# Mutating a nanobody against ribosomal protein bS6

The target is small ribosomal subunit protein bS6 from the Microgenomates group.

Target sequence: MKILKEKRVRSYELTFLVPASLTTVDIAAANTAVLALIKKHGLTITDQEDWGKKELAYPIRFSGKNEREAIYTHLVLEADAATVQAFEQAMYLQPNVIRHLLVQAEDAGTPVEDIKSGREA

Starting nanobody, numbered sequentially along the chain: QVQLQESGGGLVQPGGSLRLSCAASGSGARFRFMGWYRQAPGKQRELVAAIDYNGITDYADSVKGRFTISRDNAKNTVYLQMNSLKPEDTAVYYCTAEEVRGGKRYWGQGTQVTVSS

Modelled complex:
């Protein structure tokens, strides 16, 4: 553990996708495996949003199947920058994760202000 | 608030090339993926190509080897280089993008590509 490196701790956003075609048990196992991987690498989860089953924007070929739906999970993580690279390499090796995206949370606020214009209803 | 603006469509002869661009304007949102769909008259809208934030690409089989998708994350812009165009590529091409946070999806208004002698 790199306790002398706390001043390089930054916030990250991780979105990962698990095939909806898996059984409920296998989906839970895939999610648990990702959470365990996060803990193994010393990252801290500060927020978790389960976005549920969503249709993919396009079919993705994964493990010999065209997956059309996935279970989306979005996490906010705090990590030392030095450890996050190793974590992301490990994410590419996770079975049953179709895709992931890990980005630094540099003011990842809400750029859309559609609620102001929608008050006529 | 996010708007997708396509450009680069037009009329071209078979065997020719076009380059489509699509820029996202509005706030500084980041997009998990950006991509292109197309729809010809009487046909269902179909994926042409997609590219995620890290550069992983997916292509429809009908365009592999002829089309190349790329993106510039700093400009929130996606490009589609279309080479060796065929009449069956004639369609309205729609830009799409999905935000990193919240997963909100946006569509452009489309740009016409016509390939004919």
């Amino acid at each position: 553990m790199k306790i002398l490196k706390e001043k390089r701790v930054r916030s990250y956003e991780l979105t990962f996708l698990v095939p909806a075609s898996l059984t409920t048990v296998d989906i839970a196992a895939a999610n648990t495996a990702v959470l365990a991987l996060i803990k193994k690498h010393g990252l801290t989860i500060t927020d978790q949003e389960d976005w549920g089953k969503k249709e993919l924007a396009y079919p993705i070929r994964f493990s010999g199947k065209n997956e059309r739906e996935a279970i989306y999970t979005h996490l906010v993580l705090e990590a030392d920058a030095a450890t996050v690279q190793a974590f992301e390499q490990a994410m590419y090796l996770q079975p049953n994760v179709i895709r992931h995206l890990l980005v630094q949370a540099e003011d990842a606020g809400t750029p859309v202000e559609d609620i102001k214009s929608g008050r006529e209803a | 608030q996010v708007q997708l603006q396509e450009s680069g469509g037009g009329l071209v002869q078979p065997g020719g090339s076009l380059r489509l661009s699509c820029a996202a304007s509005g706030s500084g949102a980041r997009f998990r993926f950006m991509g292109w769909y197309r729809q010809a008259p009487g046909k269902q809208r179909e994926l042409v190509a997609a590219i995620d934030y890290n550069g992983i690409t997916d292509y429809a089989d009908s365009v592999k080897g002829r089309f190349t998708i790329s993106r510039d994350n700093a400009k929130n812009t996606v490009y589609l280089q279309m080479n060796s165009l065929k009449p069956e590529d004639t369609a309205v091409y729609y830009c799409t993008a999905e935000e990193v946070r919240g997963g909100k999806r946006y569509w452009g208004q489309g740009t016409q590509v016509t390939v004919s002698s």

All structures and outcomes here are computed predictions, and real binding may differ.

## CDR2 and CDR3 around target R99 and W51

The first mutant is I56L+R101Y+G102H. In the binder's CDR2, I56 rests against target R99; in CDR3, R101 forms a salt bridge with target E13 and G102 grazes target W51. Benchmarked against the starting design, it ranks lower for predicted binding and is set aside. It has no reliable pose, so the loss of a charge pair or of glycine's flexibility is only a possible cause.

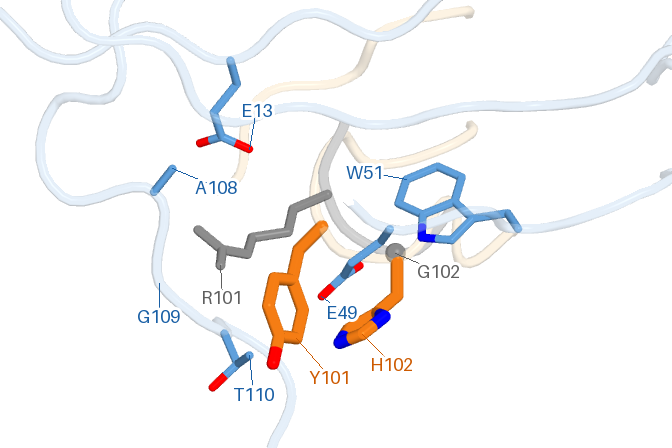
R101Y+G102H overlaid on the earlier pose, with old side chains gray, new ones orange and target residues, including E13 and W51, blue. Only one of the repeated predictions is pictured each time, with dashes for its possible hydrogen bonds; the text counts only contacts that most of the models share.

D52W+G103Q replaces CDR2's D52, which brushes target R99, and CDR3's G103, which skims target W51 and K54. My read of the prediction: probably a gain in affinity, making this the working design. W52 hydrogen-bonds to target Y58 and lies against target R99 and L101, while Q103 packs against target W51 and K54 and hydrogen-bonds to the lysine. Either larger side chain may help by filling unused space.

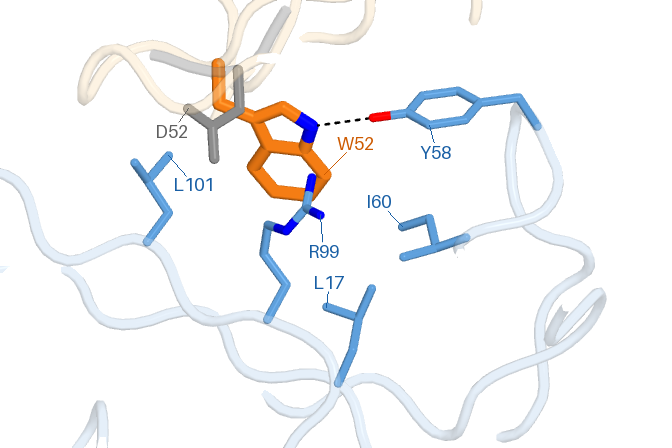
D52W beside target Y58, R99 and L101.

A50P+D58F+R101L changes A50 and D58, which both touch target Y58, and R101, now against target H74. Binder D58 also hydrogen-bonds to that tyrosine and pairs with target R99. Computed for this mutant: far weaker binding. No dependable pose emerges, but proline could distort the CDR2 strand, and phenylalanine cannot supply aspartate's polar bonds.

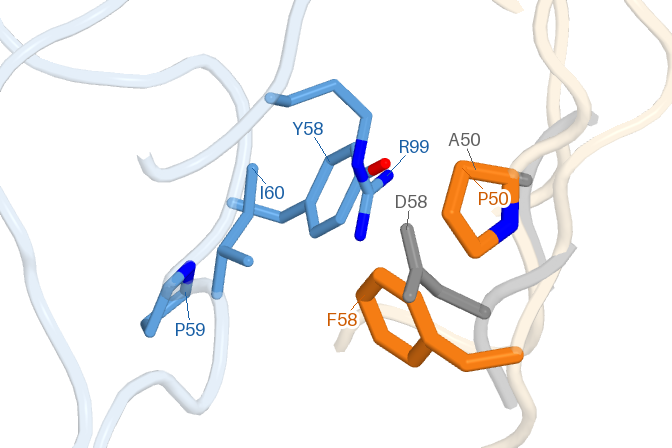
A50P+D58F overlaid on the earlier pose, near target Y58 and R99.

R101P+Q103G removes the CDR3 arginine touching target H74 and the glutamine meeting target W51 and K54. The mutant is predicted to bind far less strongly. Its placement is uncertain; plausibly, proline constrains the loop while glycine gives up useful contacts.

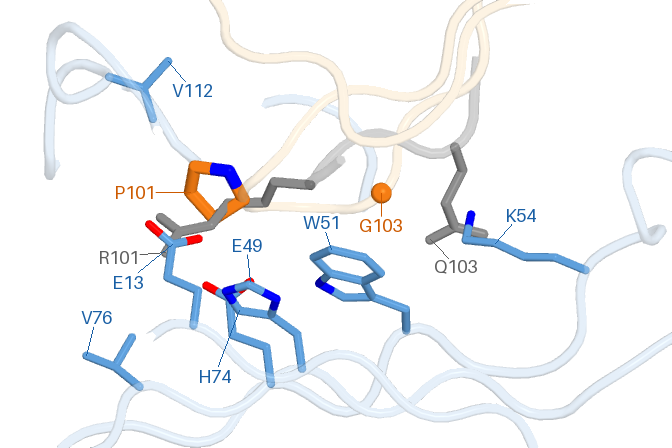
R101P+Q103G near target W51, K54 and H74.

## CDR1 and CDR3 between target L101 and Y72

In A29S+R32F+W52D, CDR1's A29 has no lasting contact, R32 touches target L101, and W52 meets target Y58, R99 and L101. With the binder so altered, its modelled grip tightens greatly, and this becomes the working design.

The pose shifts, and F32 nestles against target T15, L17, R99, H100 and L101. Binder F33 gains target L17 and I60, D52 forms a salt bridge with target R99, and S29 stays free. An aromatic ring likely suits this leucine-bearing sheet better than a charged arginine, though the new salt bridge may share the credit.

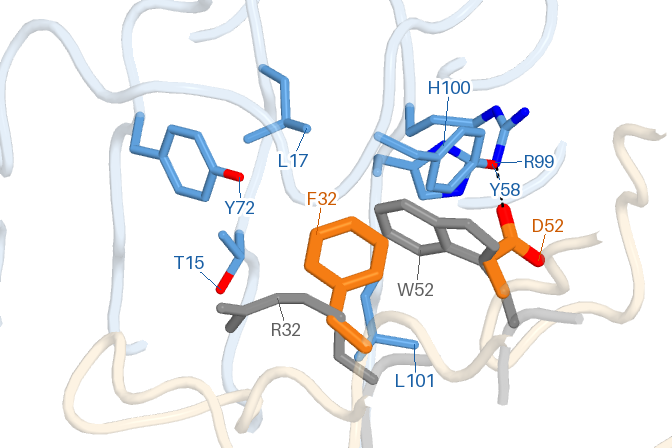
R32F+W52D among target T15, L17, R99 and L101.

E98D+Q103P+R105L lies entirely in CDR3. E98 touches target A57 and hydrogen-bonds to target Y72, Q103 meets target W51 and K54, and R105 lies along target L56 and A57, bonding to the backbone of target E55. Against the working design, the mutant ranks lower for predicted binding.

D98 keeps the tyrosine bond and pairs with target K54, but P103 only grazes that lysine and L105 retains just target A57. The pose shifts and binder D58 loses its polar bonds, so part of the cost may arise far from the mutations.

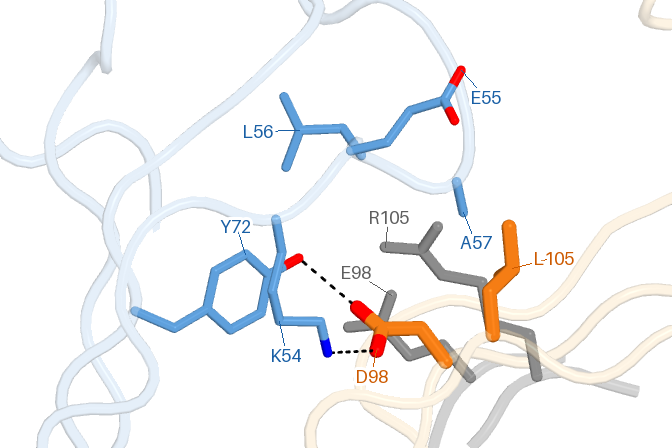
E98D+R105L beside target K54, A57 and Y72.

F32L+E98L+Q103P replaces the ring on the target's sheet, the glutamate bonded to target Y72 and the glutamine bonded to target K54. My read of the model: probably a large loss in affinity. L32 reaches only target L17 and L101, while L98 and P103 still pack but lose their hydrogen bonds. Both reduced coverage and missing polar bonds could contribute.

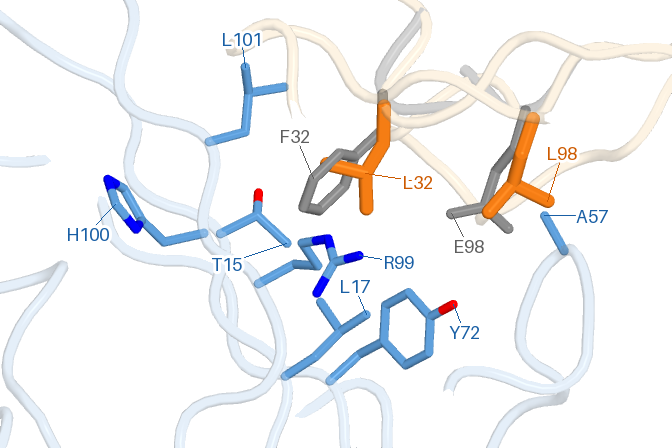
F32L+E98L with target L17, A57, Y72 and L101.

G28Y+Y53A changes CDR1's G28, which brushes target E106, and CDR2's Y53, which covers target L101 and V103. Computed for the pair: weaker binding. Y28 finds no steady partner, A53 keeps only target L101, and in the shifted pose binder R30 loses its bond to the backbone of target Q104. Alanine may be too small to span this hydrophobic stretch.

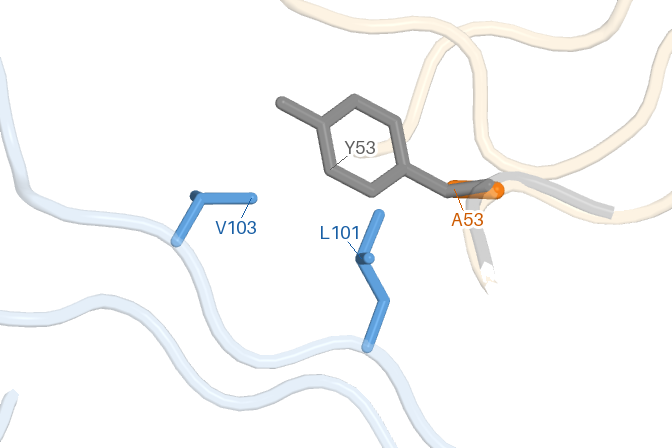
Y53A beside target L101 and V103.

F32E+A50G alters the ring lying over target L17 and L101 and the alanine touching target Y58. This mutant is expected to bind much less strongly. No trustworthy pose is found, but burying a charge against leucines is likely costly, and glycine removes the methyl group that met the tyrosine.

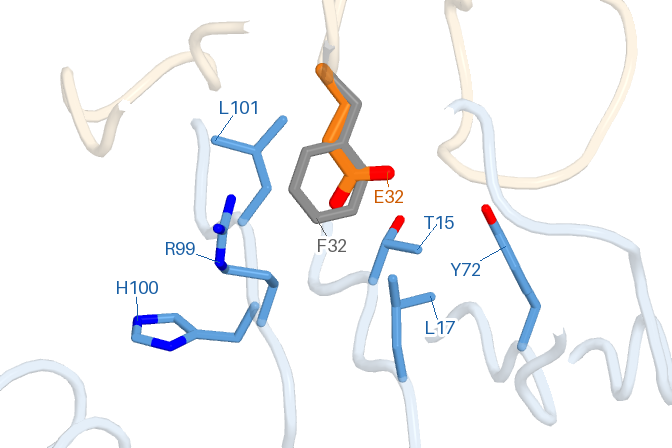
F32E overlaid on the earlier pose, near target T15, L17 and L101.

## The flanks at target Y92 and A57

In S27H+Y53F+N54R, CDR1's S27 has no steady contact, Y53 covers target L101 and V103, and N54 hydrogen-bonds to target Y92 and the backbone of target H100. These changes greatly loosen the binder's predicted grip. H27 stays free, F53 keeps the same partners, and R54 forms a salt bridge with target E88 on the helix. That charge pair may be a poor trade for asparagine's short-range hydrogen bonds.

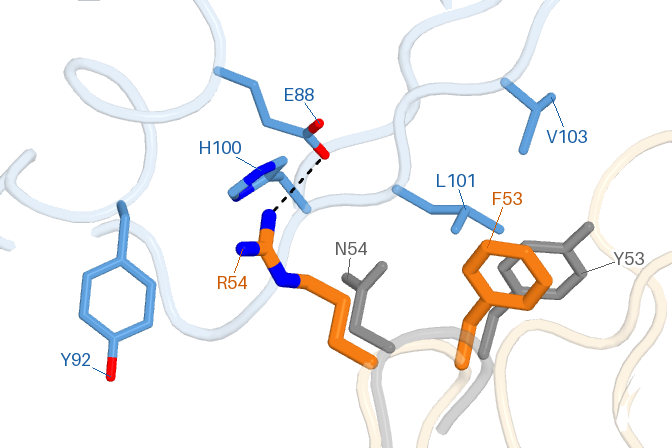
Y53F+N54R near target E88, Y92, H100 and V103.

F32L+E98L again replaces the ring on the target's sheet and the glutamate meeting target A57 and Y72, this time keeping binder Q103. Benchmarked against the working design, it ranks far lower for computed binding. L32 touches only target L17, and L98 scarcely reaches its neighbours. The pair therefore suffices for a large loss without Q103P, although neither leucine can be blamed alone.

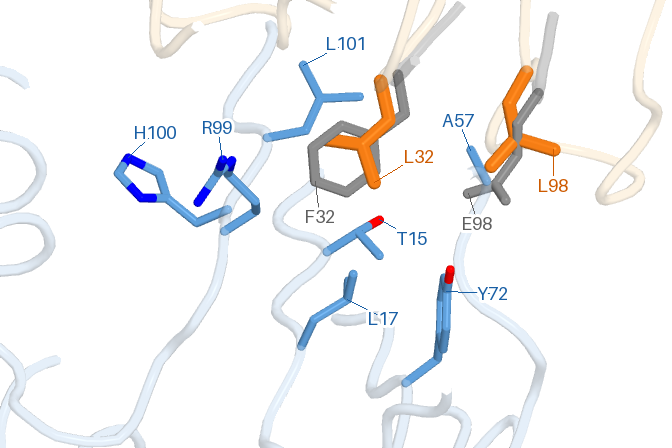
F32L+E98L among target T15, L17, A57 and Y72.

E98Y+R105L exchanges two charged residues that flank target A57 and hydrogen-bond, respectively, to target Y72 and the backbone of target E55. My read of the prediction: probably a gain in affinity, and the mutant becomes the working design. Y98 packs against target A57 and Y72, while L105 only skims the alanine. Elsewhere, binder D52, N54 and V100 gain packing against target R99, Y92 and W51, respectively, so the benefit may come from a closer overall fit.

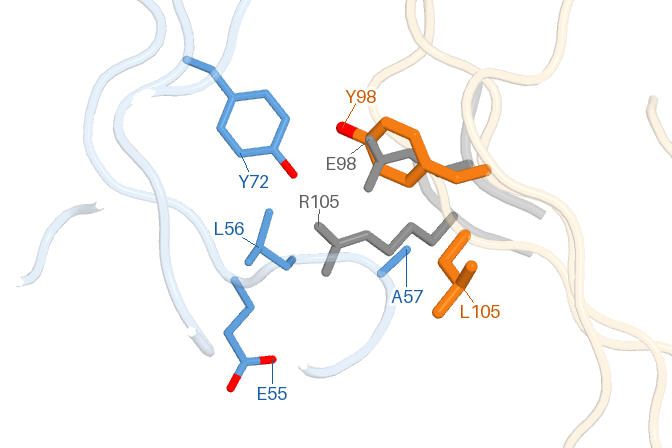
E98Y+R105L beside target E55, A57 and Y72.

Y98E+E99S+G102Y removes the ring touching target A57 and Y72 and changes two CDR3 residues with no steady contacts. Computed for this mutant: tighter binding, so it is carried forward. E98 regains its hydrogen bond to target Y72, L105 settles against target A57, and the link between binder Q103 and target K54 becomes a backbone hydrogen bond. Neither S99 nor Y102 holds a contact, so any contribution from them is unexplained, perhaps a matter of loop shape.

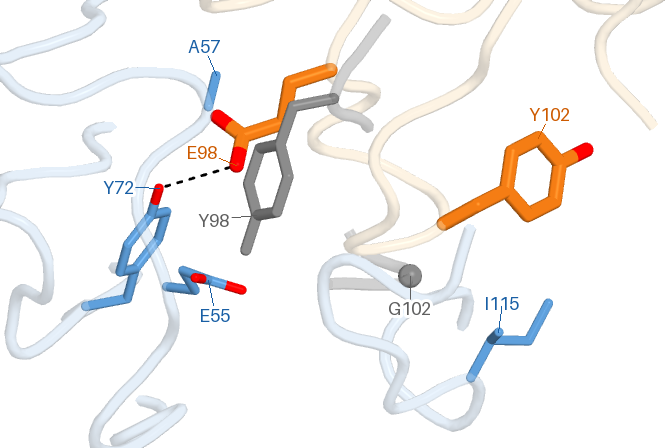
Y98E+G102Y with target E55, A57, Y72 and I115.

## The surface spanning target Y58, R99 and V103

F33W+Y53I changes CDR1's F33, set among target L17, A57, Y58, I60 and R99, and the tyrosine over target L101 and V103. The mutant is predicted to bind far less strongly. It cannot be placed reliably; tryptophan may overfill a snug site, and branched isoleucine may not substitute for a flat ring.

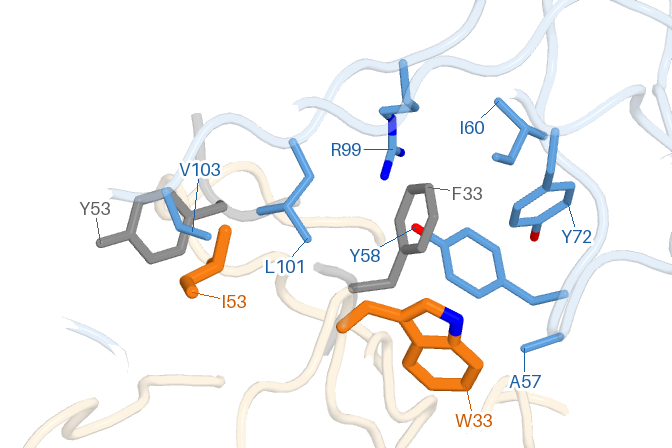
F33W+Y53I near target Y58, I60, L101 and V103.

D52L+I56Y+V100H replaces the aspartate paired with target R99, the isoleucine against that same arginine, and CDR3's valine on target W51 and L101. So altered, the binder has a much looser modelled grip. With no credible pose, the causes are conjecture: leucine cannot balance arginine's charge, and the two new rings may crowd their sites.

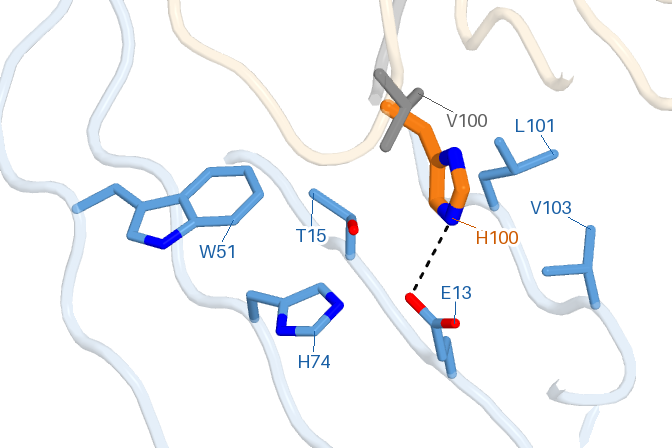
V100H near target W51, H74 and L101.

A50Q+D58G+V100I changes the alanine against target Y58, the aspartate linking target Y58 and R99, and the valine on target W51 and L101. Compared with the working design, it ranks far lower for predicted binding. Q50 and I100 keep those partners, but G58 makes no lasting contact, the pose shifts, and binder Q103 loses its bond to target K54. Losing the aspartate is the likeliest cause, though added bulk could also matter.

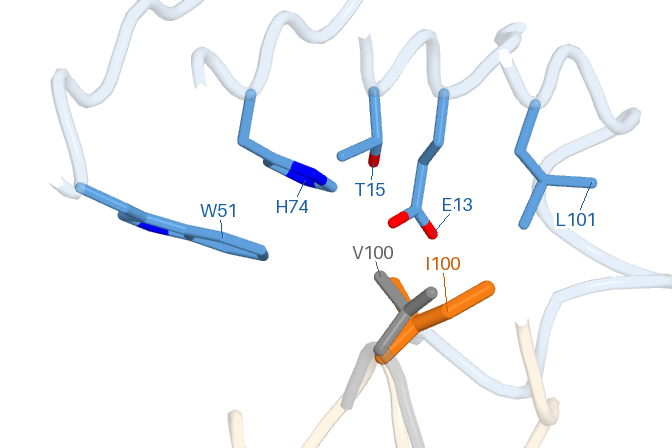
V100I among target T15, W51 and L101.

R30G+F32V+Y53V shrinks three side chains. CDR1's R30 touches target V103, pairs with target E106 and bonds to the backbone of target Q104, while F32 and Y53 cover the sheet around target L101. My read of the model: probably a large loss in affinity. No convincing pose remains, presumably because so much of the surface facing this strand is removed at once.

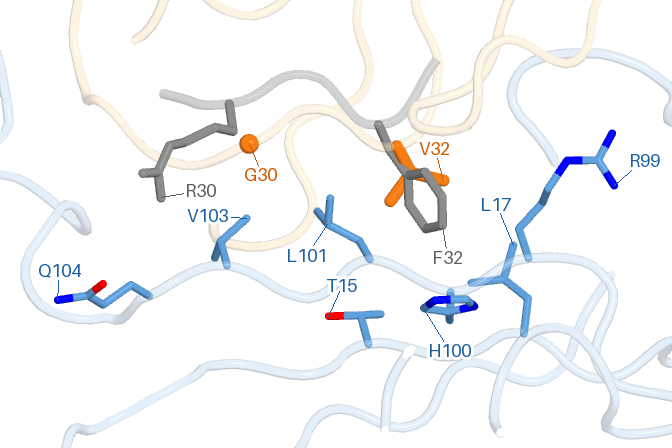
R30G+F32V near target L17, L101, V103 and Q104.

## What this target wants from a binder

The best design carries A29S+R32F+E99S+G102Y+G103Q+R105L. It has a confidently modelled interface and is predicted to bind far better than the starting nanobody.

Final sequence: QVQLQESGGGLVQPGGSLRLSCAASGSGSRFFFMGWYRQAPGKQRELVAAIDYNGITDYADSVKGRFTISRDNAKNTVYLQMNSLKPEDTAVYYCTAESVRYQKLYWGQGTQVTVSS

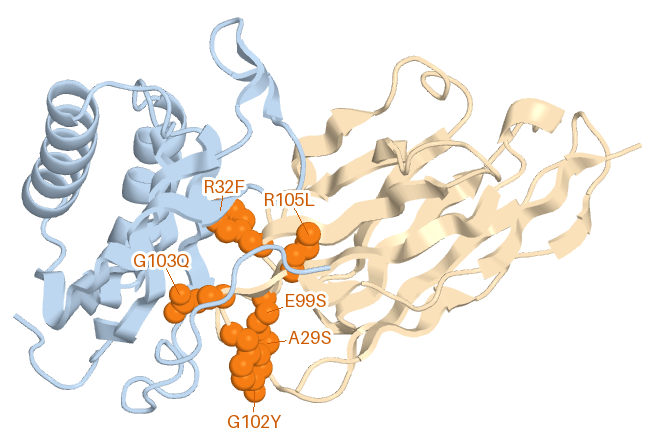
The final complex, with the target pale blue, the binder pale orange and side chains that differ from the start as orange spheres.

The predictions favor aromatic rings on the target's exposed sheet: binder F32 over target L17 and L101, F33 between the sheet and the loop carrying target Y58, and Y53 over target L101 and V103. Compact hydrophobic residues fit alongside, with A50 against target Y58, I56 against target R99 and V100 against target W51. Framework Y37 and L47 also meet the target's loop.

Around this core they favor matched polar groups: aspartates at binder 52 and 58 for target R99, asparagine at 54 for target Y92, arginine at 30 for target E106, and glutamine at 103 beside target W51 and K54. Binder position 98 accepts glutamate or tyrosine against target Y72, and leucine at 105 works with either.

They disfavor mutants that shrink or charge binder position 32, enlarge 33, remove the ring at 53, strip the polar groups from 54 or 58, or put proline at 50, 101 or 103. Because the mutations come in combinations, each of these preferences is an inference.